The target was an HTH marR-type domain-containing protein.

Target sequence: MPNDMTHIDKIQALTFAIGKKMQTELLEQMQASGLTPPQFYILKILDHYGASRATQLAEKMYVKPSAITVMTDRLIDHGLVERYHDDNDRRVVVIELTKKGKATVEEAMAARNEHIAKYFSHLELQEREDLLRLFEKLETIICGKPEKKEKKEKKEKKEKN

Starting minibinder sequence: SGEADRIVDIVGREAVRIIRDAPTDKEAAEALYDAAAELLSRARDFSNDEVREMFKRIVPRIQDELPGMDSDTLYNRIGAFHLIVDDLLAAR

Modelled complex:
Amino acid sequence: MPNDMTHIDKIQALTFAIGKKMQTELLEQMQASGLTPPQFYILKILDHYGASRATQLAEKMYVKPSAITVMTDRLIDHGLVERYHDDNDRRVVVIELTKKGKATVEEAMAARNEHIAKYFSHLELQEREDLLRLFEKLETIICGKPEKKEKKEKKEKKEKN
Amino acid sequence: SGEADRIVDIVGREAVRIIRDAPTDKEAAEALYDAAAELLSRARDFSNDEVREMFKRIVPRIQDELPGMDSDTLYNRIGAFHLIVDDLLAAR
Repeated sequence: MPNDMTHIDKIQALTFAIGKKMQTELLEQMQASGLTPPQFYILKILDHYGASRATQLAEKMYVKPSAITVMTDRLIDHGLVERYHDDNDRRVVVIELTKKGKATVEEAMAARNEHIAKYFSHLELQEREDLLRLFEKLETIICGKPEKKEKKEKKEKKEKN
Repeated sequence: SGEADRIVDIVGREAVRIIRDAPTDKEAAEALYDAAAELLSRARDFSNDEVREMFKRIVPRIQDELPGMDSDTLYNRIGAFHLIVDDLLAAR
């Protein structure tokens, strides 16, 4: 009993420190592969939504449209996106992933997952299984009906239809 | 709400300071992680969509308050902040 609060404080501090270290290293790894954070974010948006107007990208990033112009010019220079006028309204500028751009964002996301997995590979299999079990238990206790569970339920209902 | 306005103001001022003053993009990212964690901590009773609405108010403030900043540095740090916030919300 006397050490329970100290133990909990240490777990909270370790969780924060580990999370922070892992996230900042993922940003560094992404930049080492040749993508800046805003470039990666634009590629993720385009991968998810498909061809998008420059104004839509600005809205999703909460930045001025001029920022999207600067960012996409560099993506065009690297062959990752293309920019063209909409066939139905030539005043509209559309931005779309190239084949290279799609491969690049998919590779970057896979490398991020592999980087995370590398840290956990230093744990024995039983330790990884125990960690997963404990986090699943905590999620149930803390969240009850978490937002993640709500999203999973919506997807499952759609699939049953 | 008044609480959301206070959170936006507190975190927005801190984010502006970090982006302006960090000596490197790495140090900015580390400090922006702390700012993102502060946002989520203060907004623990808010939904992820509500937190994204707060973040939507924070990002333009950074741009408006740092008009003379090097564009590459500014948008690299804003982009890092986006990725950090998205990851923390996904983990919440």

All the structures described here were modeled, so every effect on binding is a prediction rather than a measurement.

The first variant, N76D, was predicted to bind worse than the starting design. Asn76, on binder helix 4, rested against the target's Thr36. Aspartate kept that contact and added the target's Pro38 as the binder shifted. It may have been costly to place a charge beside a loop segment with no counter-charge to offer. The starting sequence remained the working design.

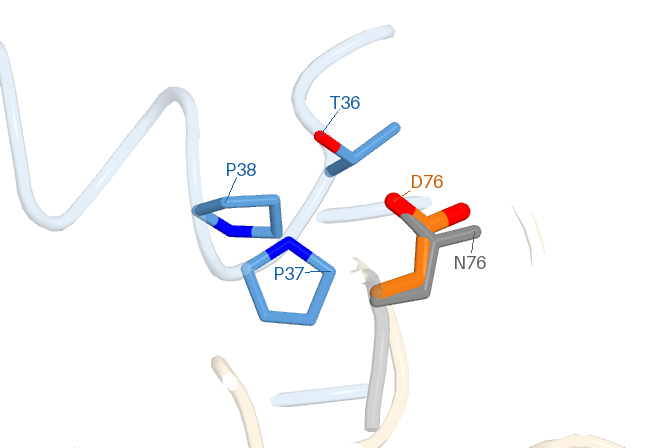
N76D beside target Thr36, Pro37 and Pro38, with the old side chain in gray, the new one in orange and target residues in blue. The close-ups each come from a single predicted structure, whose polar contacts are dashed; only those that persist from model to model count as bonds in the text.

D86E was also expected to reduce affinity. Asp86, farther along helix 4, lay against the target's Tyr41 and hydrogen-bonded to it. In a shifted pose, the longer glutamate left Tyr41 for a salt bridge with target Arg74, while binder Asp72 gained one with target Arg112. These ion pairs apparently did not make up for the original fit, and aspartate stayed.

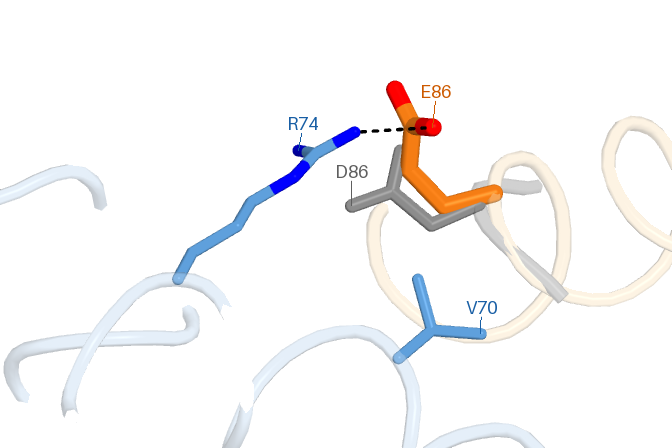
D86E near target Val70 and Arg74, with the old binder superimposed on the new pose.

With I84F, the design was predicted to bind better. Ile84 on helix 4 met Gln23 and Leu27 of a target helix, and phenylalanine reached Thr24 as well. The pose adjusted, bringing binder Gln63, Asn76 and Ala80 against target Lys64, Pro37 and Leu27, respectively. The broad ring probably covered this helical face more fully. Phe84 entered the working design.

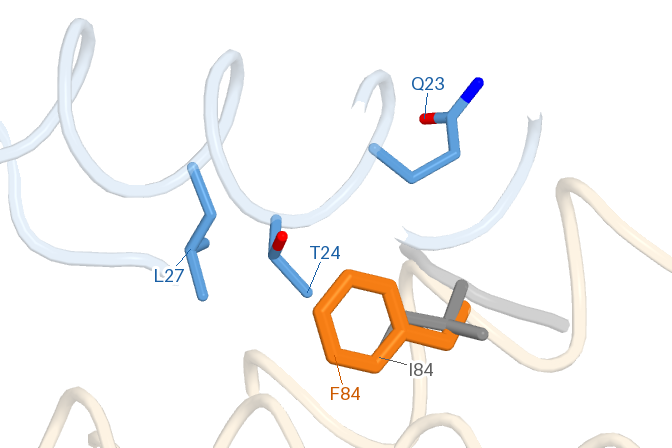
I84F with target Gln23, Thr24 and Leu27.

A29G was expected to reduce affinity and was dropped. On helix 2, alanine and glycine alike only grazed the target's Thr24 and Leu27. Elsewhere, however, binder Gln63 lost its hold on target Lys64, and binder Asn76 parted from target Pro37. Glycine favors a helix much less than alanine does, so a looser scaffold was a plausible cause.

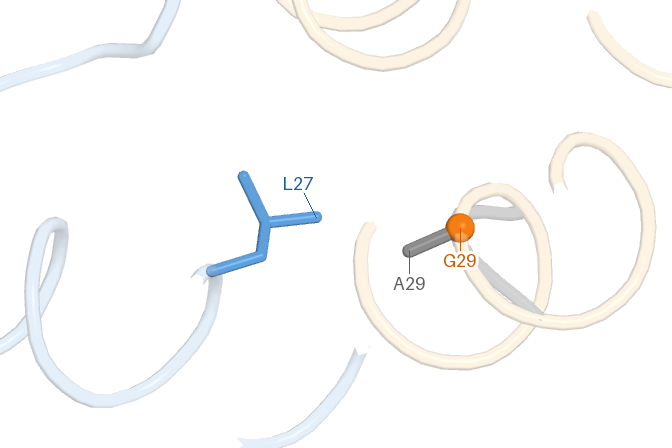
A29G next to target Leu27.

The double mutation D25I+E30H was predicted to bind far worse. Binder Ile25 made firmer contact with target Gln31 than aspartate had, and binder His30 leaned on target Lys20, which glutamate had only brushed. The contact between binder Asn76 and target Pro37 disappeared, but these changes hardly explained so large a drop. Removing two negative charges from helix 2 may have mattered, though neither mutation could be singled out. Both were discarded.

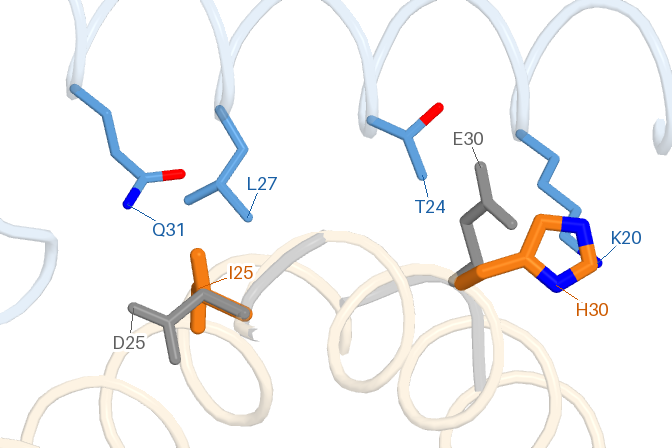
D25I+E30H with target Lys20, Thr24, Leu27 and Gln31.

For D34P, the expected result was a large reduction in affinity. Asp34 on helix 2 formed a salt bridge with the target's Lys20, whereas proline touched the target's Phe16 instead. Proline also lacks the amide hydrogen that a helix needs, so the mutation probably cost backbone regularity along with the ion pair. Asp34 was retained.

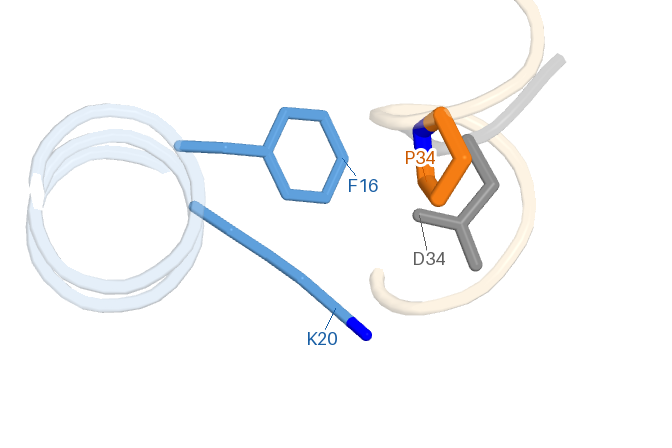
D34P beside target Phe16 and Lys20.

A37R+D64E was predicted to bind worse and was set aside. Arg37 on helix 2 sat against the target's Phe16, as alanine had, but binder Tyr33 lost contact with that ring. On helix 3, Glu64 did not maintain the salt bridge from Asp64 to target Lys64. Either crowding around Phe16 or the missing charge pair could have been responsible.

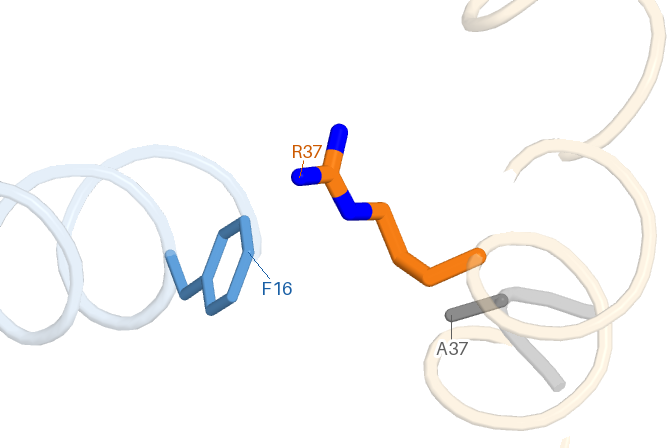
A37R next to target Phe16.

S71H was expected to enhance affinity. Ser71 on helix 4 had no stable partner, while histidine reached the target's Ala67 and Val70. Its flat ring likely extended the interface over small nonpolar side chains that serine was too short to cover. His71 joined Phe84 in the working design.

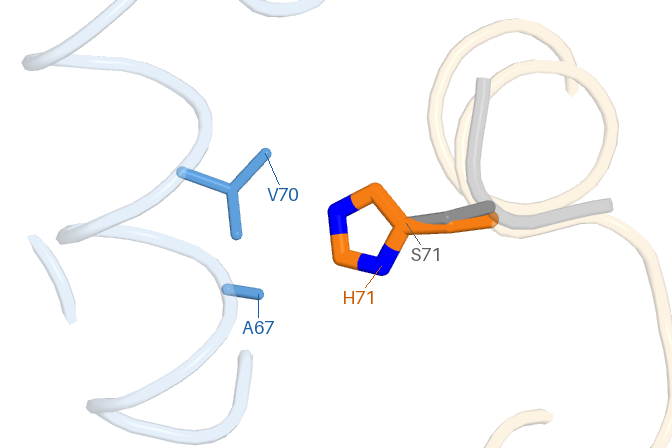
S71H with target Ala67 and Val70.

The G2S+G12A variant was predicted to bind better. Neither helix 1 position engaged the target steadily before or after, and binder Glu30 actually eased away from target Lys20, so the contacts did not explain the gain. Replacing flexible glycines may have steadied the helix. The mutations were carried forward together, their separate contributions unknown.

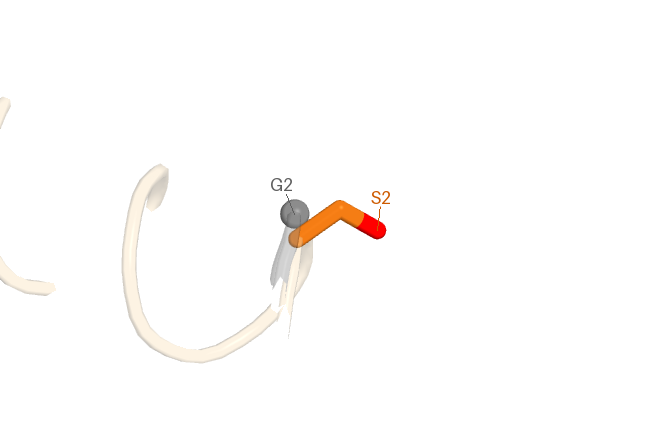
G2S, with no target residue near enough to be drawn.

E30S left predicted affinity essentially unchanged. Glu30 on helix 2 only skimmed the target's Lys20 and Thr24, whereas serine hydrogen-bonded to Lys20, in part through backbone atoms. Such bonds may simply have replaced similar ones with water. The working design kept glutamate.

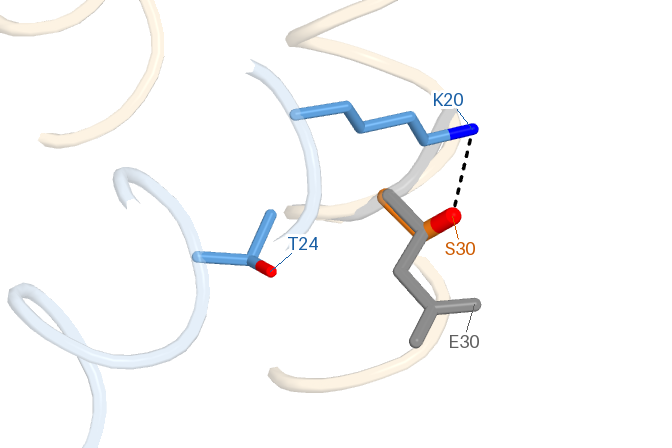
E30S near target Lys20 and Thr24.

The reversion F84I was expected to reduce affinity. Isoleucine retained the target's Gln23 and Leu27 but gave up Thr24, and binder Asn76 slipped off target Pro37. Binder Glu30 and Tyr33 gained contacts along the target helix, evidently without compensating. This supported the value of the larger ring, and Phe84 stayed.

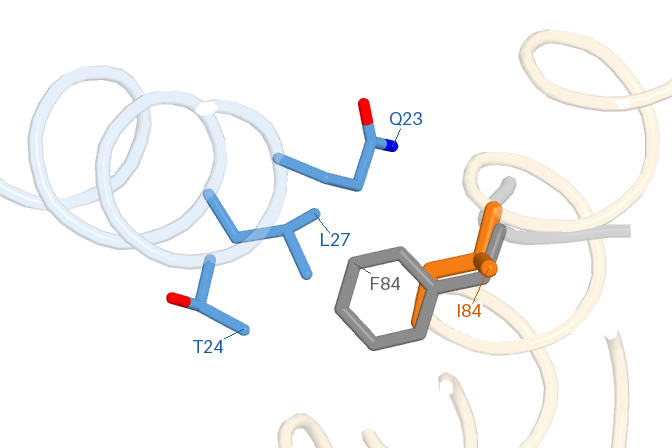
F84I with target Gln23, Thr24 and Leu27.

With H71P, the design was predicted to bind far worse. Proline lost the histidine's contacts with target Ala67 and Val70, and binder Gln63 no longer hydrogen-bonded to the backbone of target Tyr62. Serine had also lacked contacts here, so the size of the drop suggested that proline additionally disturbed helix 4. His71 was kept.

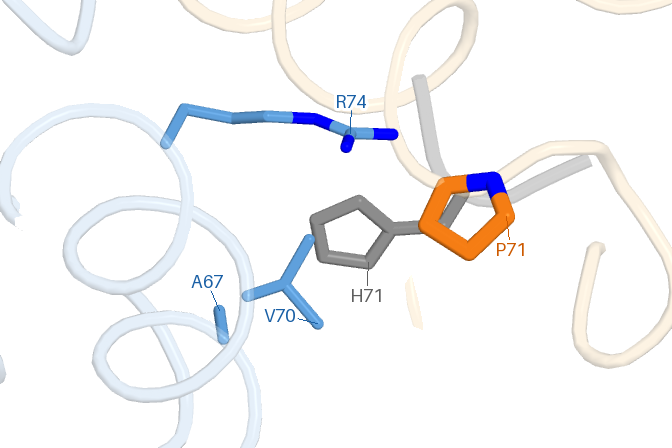
H71P beside target Ala67, Val70 and Arg74.

E30Q+V59L was expected to reduce affinity sharply and was not adopted. Binder Glu30 had been marginal to the interface, while Val59 on helix 3 nestled against the target's Tyr62. The variant could not be placed reliably on the target, leaving its contacts unknown. The tolerance for serine at position 30 made the bulkier Leu59 a suspect, but neither mutation was tested alone.

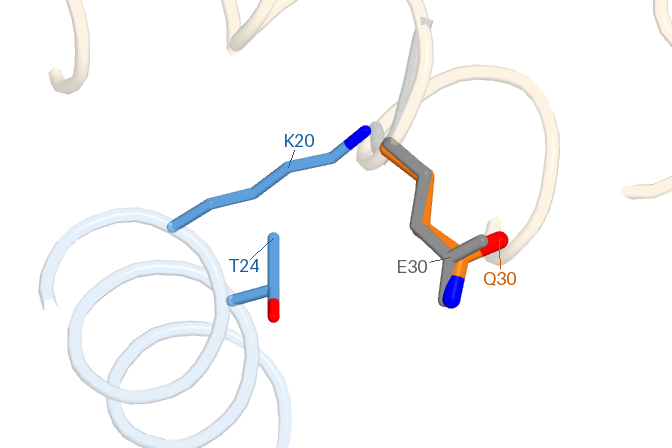
E30Q near target Lys20 and Thr24, with the variant superimposed on the earlier design's pose.

Y75L was predicted to bind far worse. Tyr75 on helix 4 spanned the target's Val63, Ala67 and Met71, and leucine fell short of Val63. Binder Gln63, His71 and Asn76 also lost interactions, although binder Asp64 gained a salt bridge with target Lys64. The aromatic ring seemed to seat this whole region, and it remained in the working design.

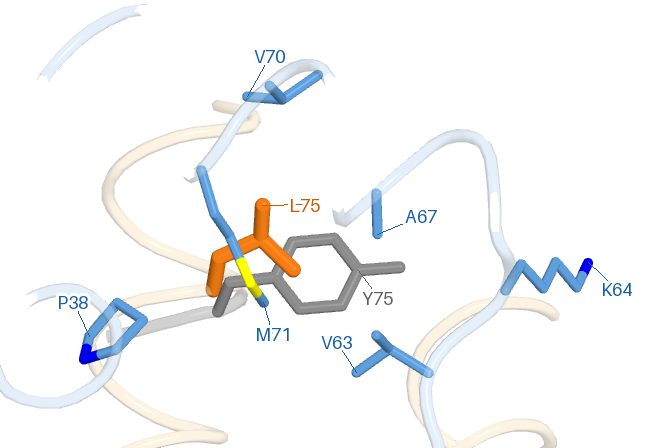
Y75L among target Pro38, Val63, Lys64, Ala67, Val70 and Met71.

D64Y was expected to reduce affinity greatly and was rejected. Asp64 on helix 3 made only glancing contact with the target's Lys64, and the tyrosine variant gave no trustworthy model of the complex, so contacts could not explain the loss. A short acidic side chain may suit the neighborhood of that lysine better than a bulky neutral ring.

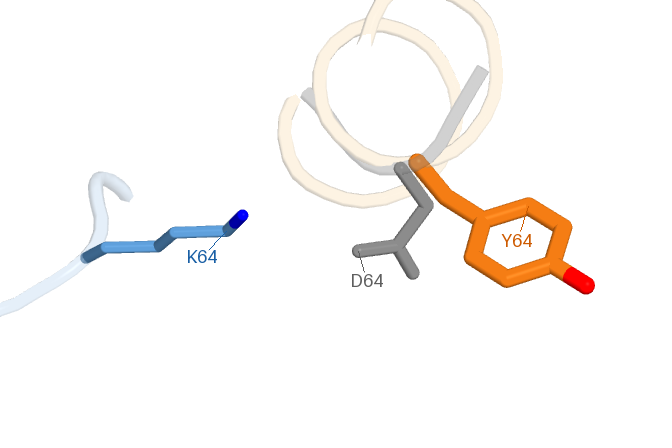
D64Y near target Lys64, with the variant superimposed on the earlier design's pose.

The best design overall carried G2S+G12A+S71H+I84F. It was predicted to bind far better than the starting design, and its interface was modeled with confidence.

Final sequence: SSEADRIVDIVAREAVRIIRDAPTDKEAAEALYDAAAELLSRARDFSNDEVREMFKRIVPRIQDELPGMDHDTLYNRIGAFHLFVDDLLAAR

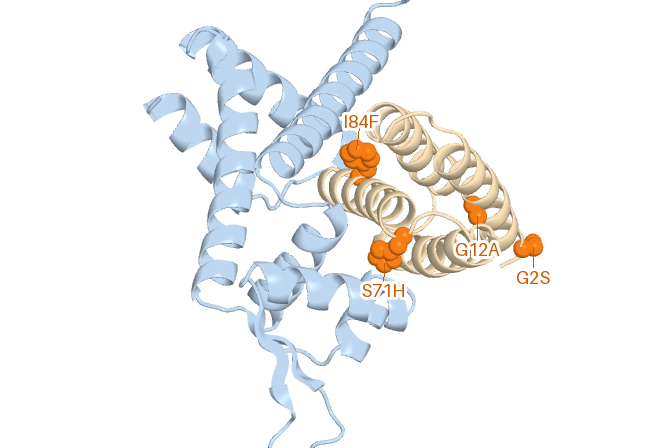
The whole final complex, with the target in pale blue, the binder in pale orange and side chains that differ from the start as orange spheres.

Against this target, the predictions favored a binder whose helix 4 presented rings to nonpolar patches: His71 on target Ala67 and Val70, Tyr75 across target Val63, Ala67 and Met71, and Phe84 along target Gln23, Thr24 and Leu27. They also favored specific polar residues, namely neutral Asn76 beside target Thr36 and Pro37, short Asp86 at target Tyr41, and acidic Asp34 opposite target Lys20.

Other positions supported the modeled interface without being tested individually. Binder Tyr33 and Ala37 covered target Phe16, binder Phe55, Lys56 and Val59 surrounded target Tyr62, and binder Gln63 hydrogen-bonded to the backbone of that loop. Binder His82 and Leu83 met target Tyr41, while binder Lys26, Asp72 and Asp87 paired with target Glu28, Arg74 and Arg112, respectively.

The predictions argued against putting proline or glycine into the helices, trading the interface rings for smaller side chains, or placing tyrosine at binder position 64. An extra hydrogen bond or salt bridge was not by itself enough to enhance expected affinity.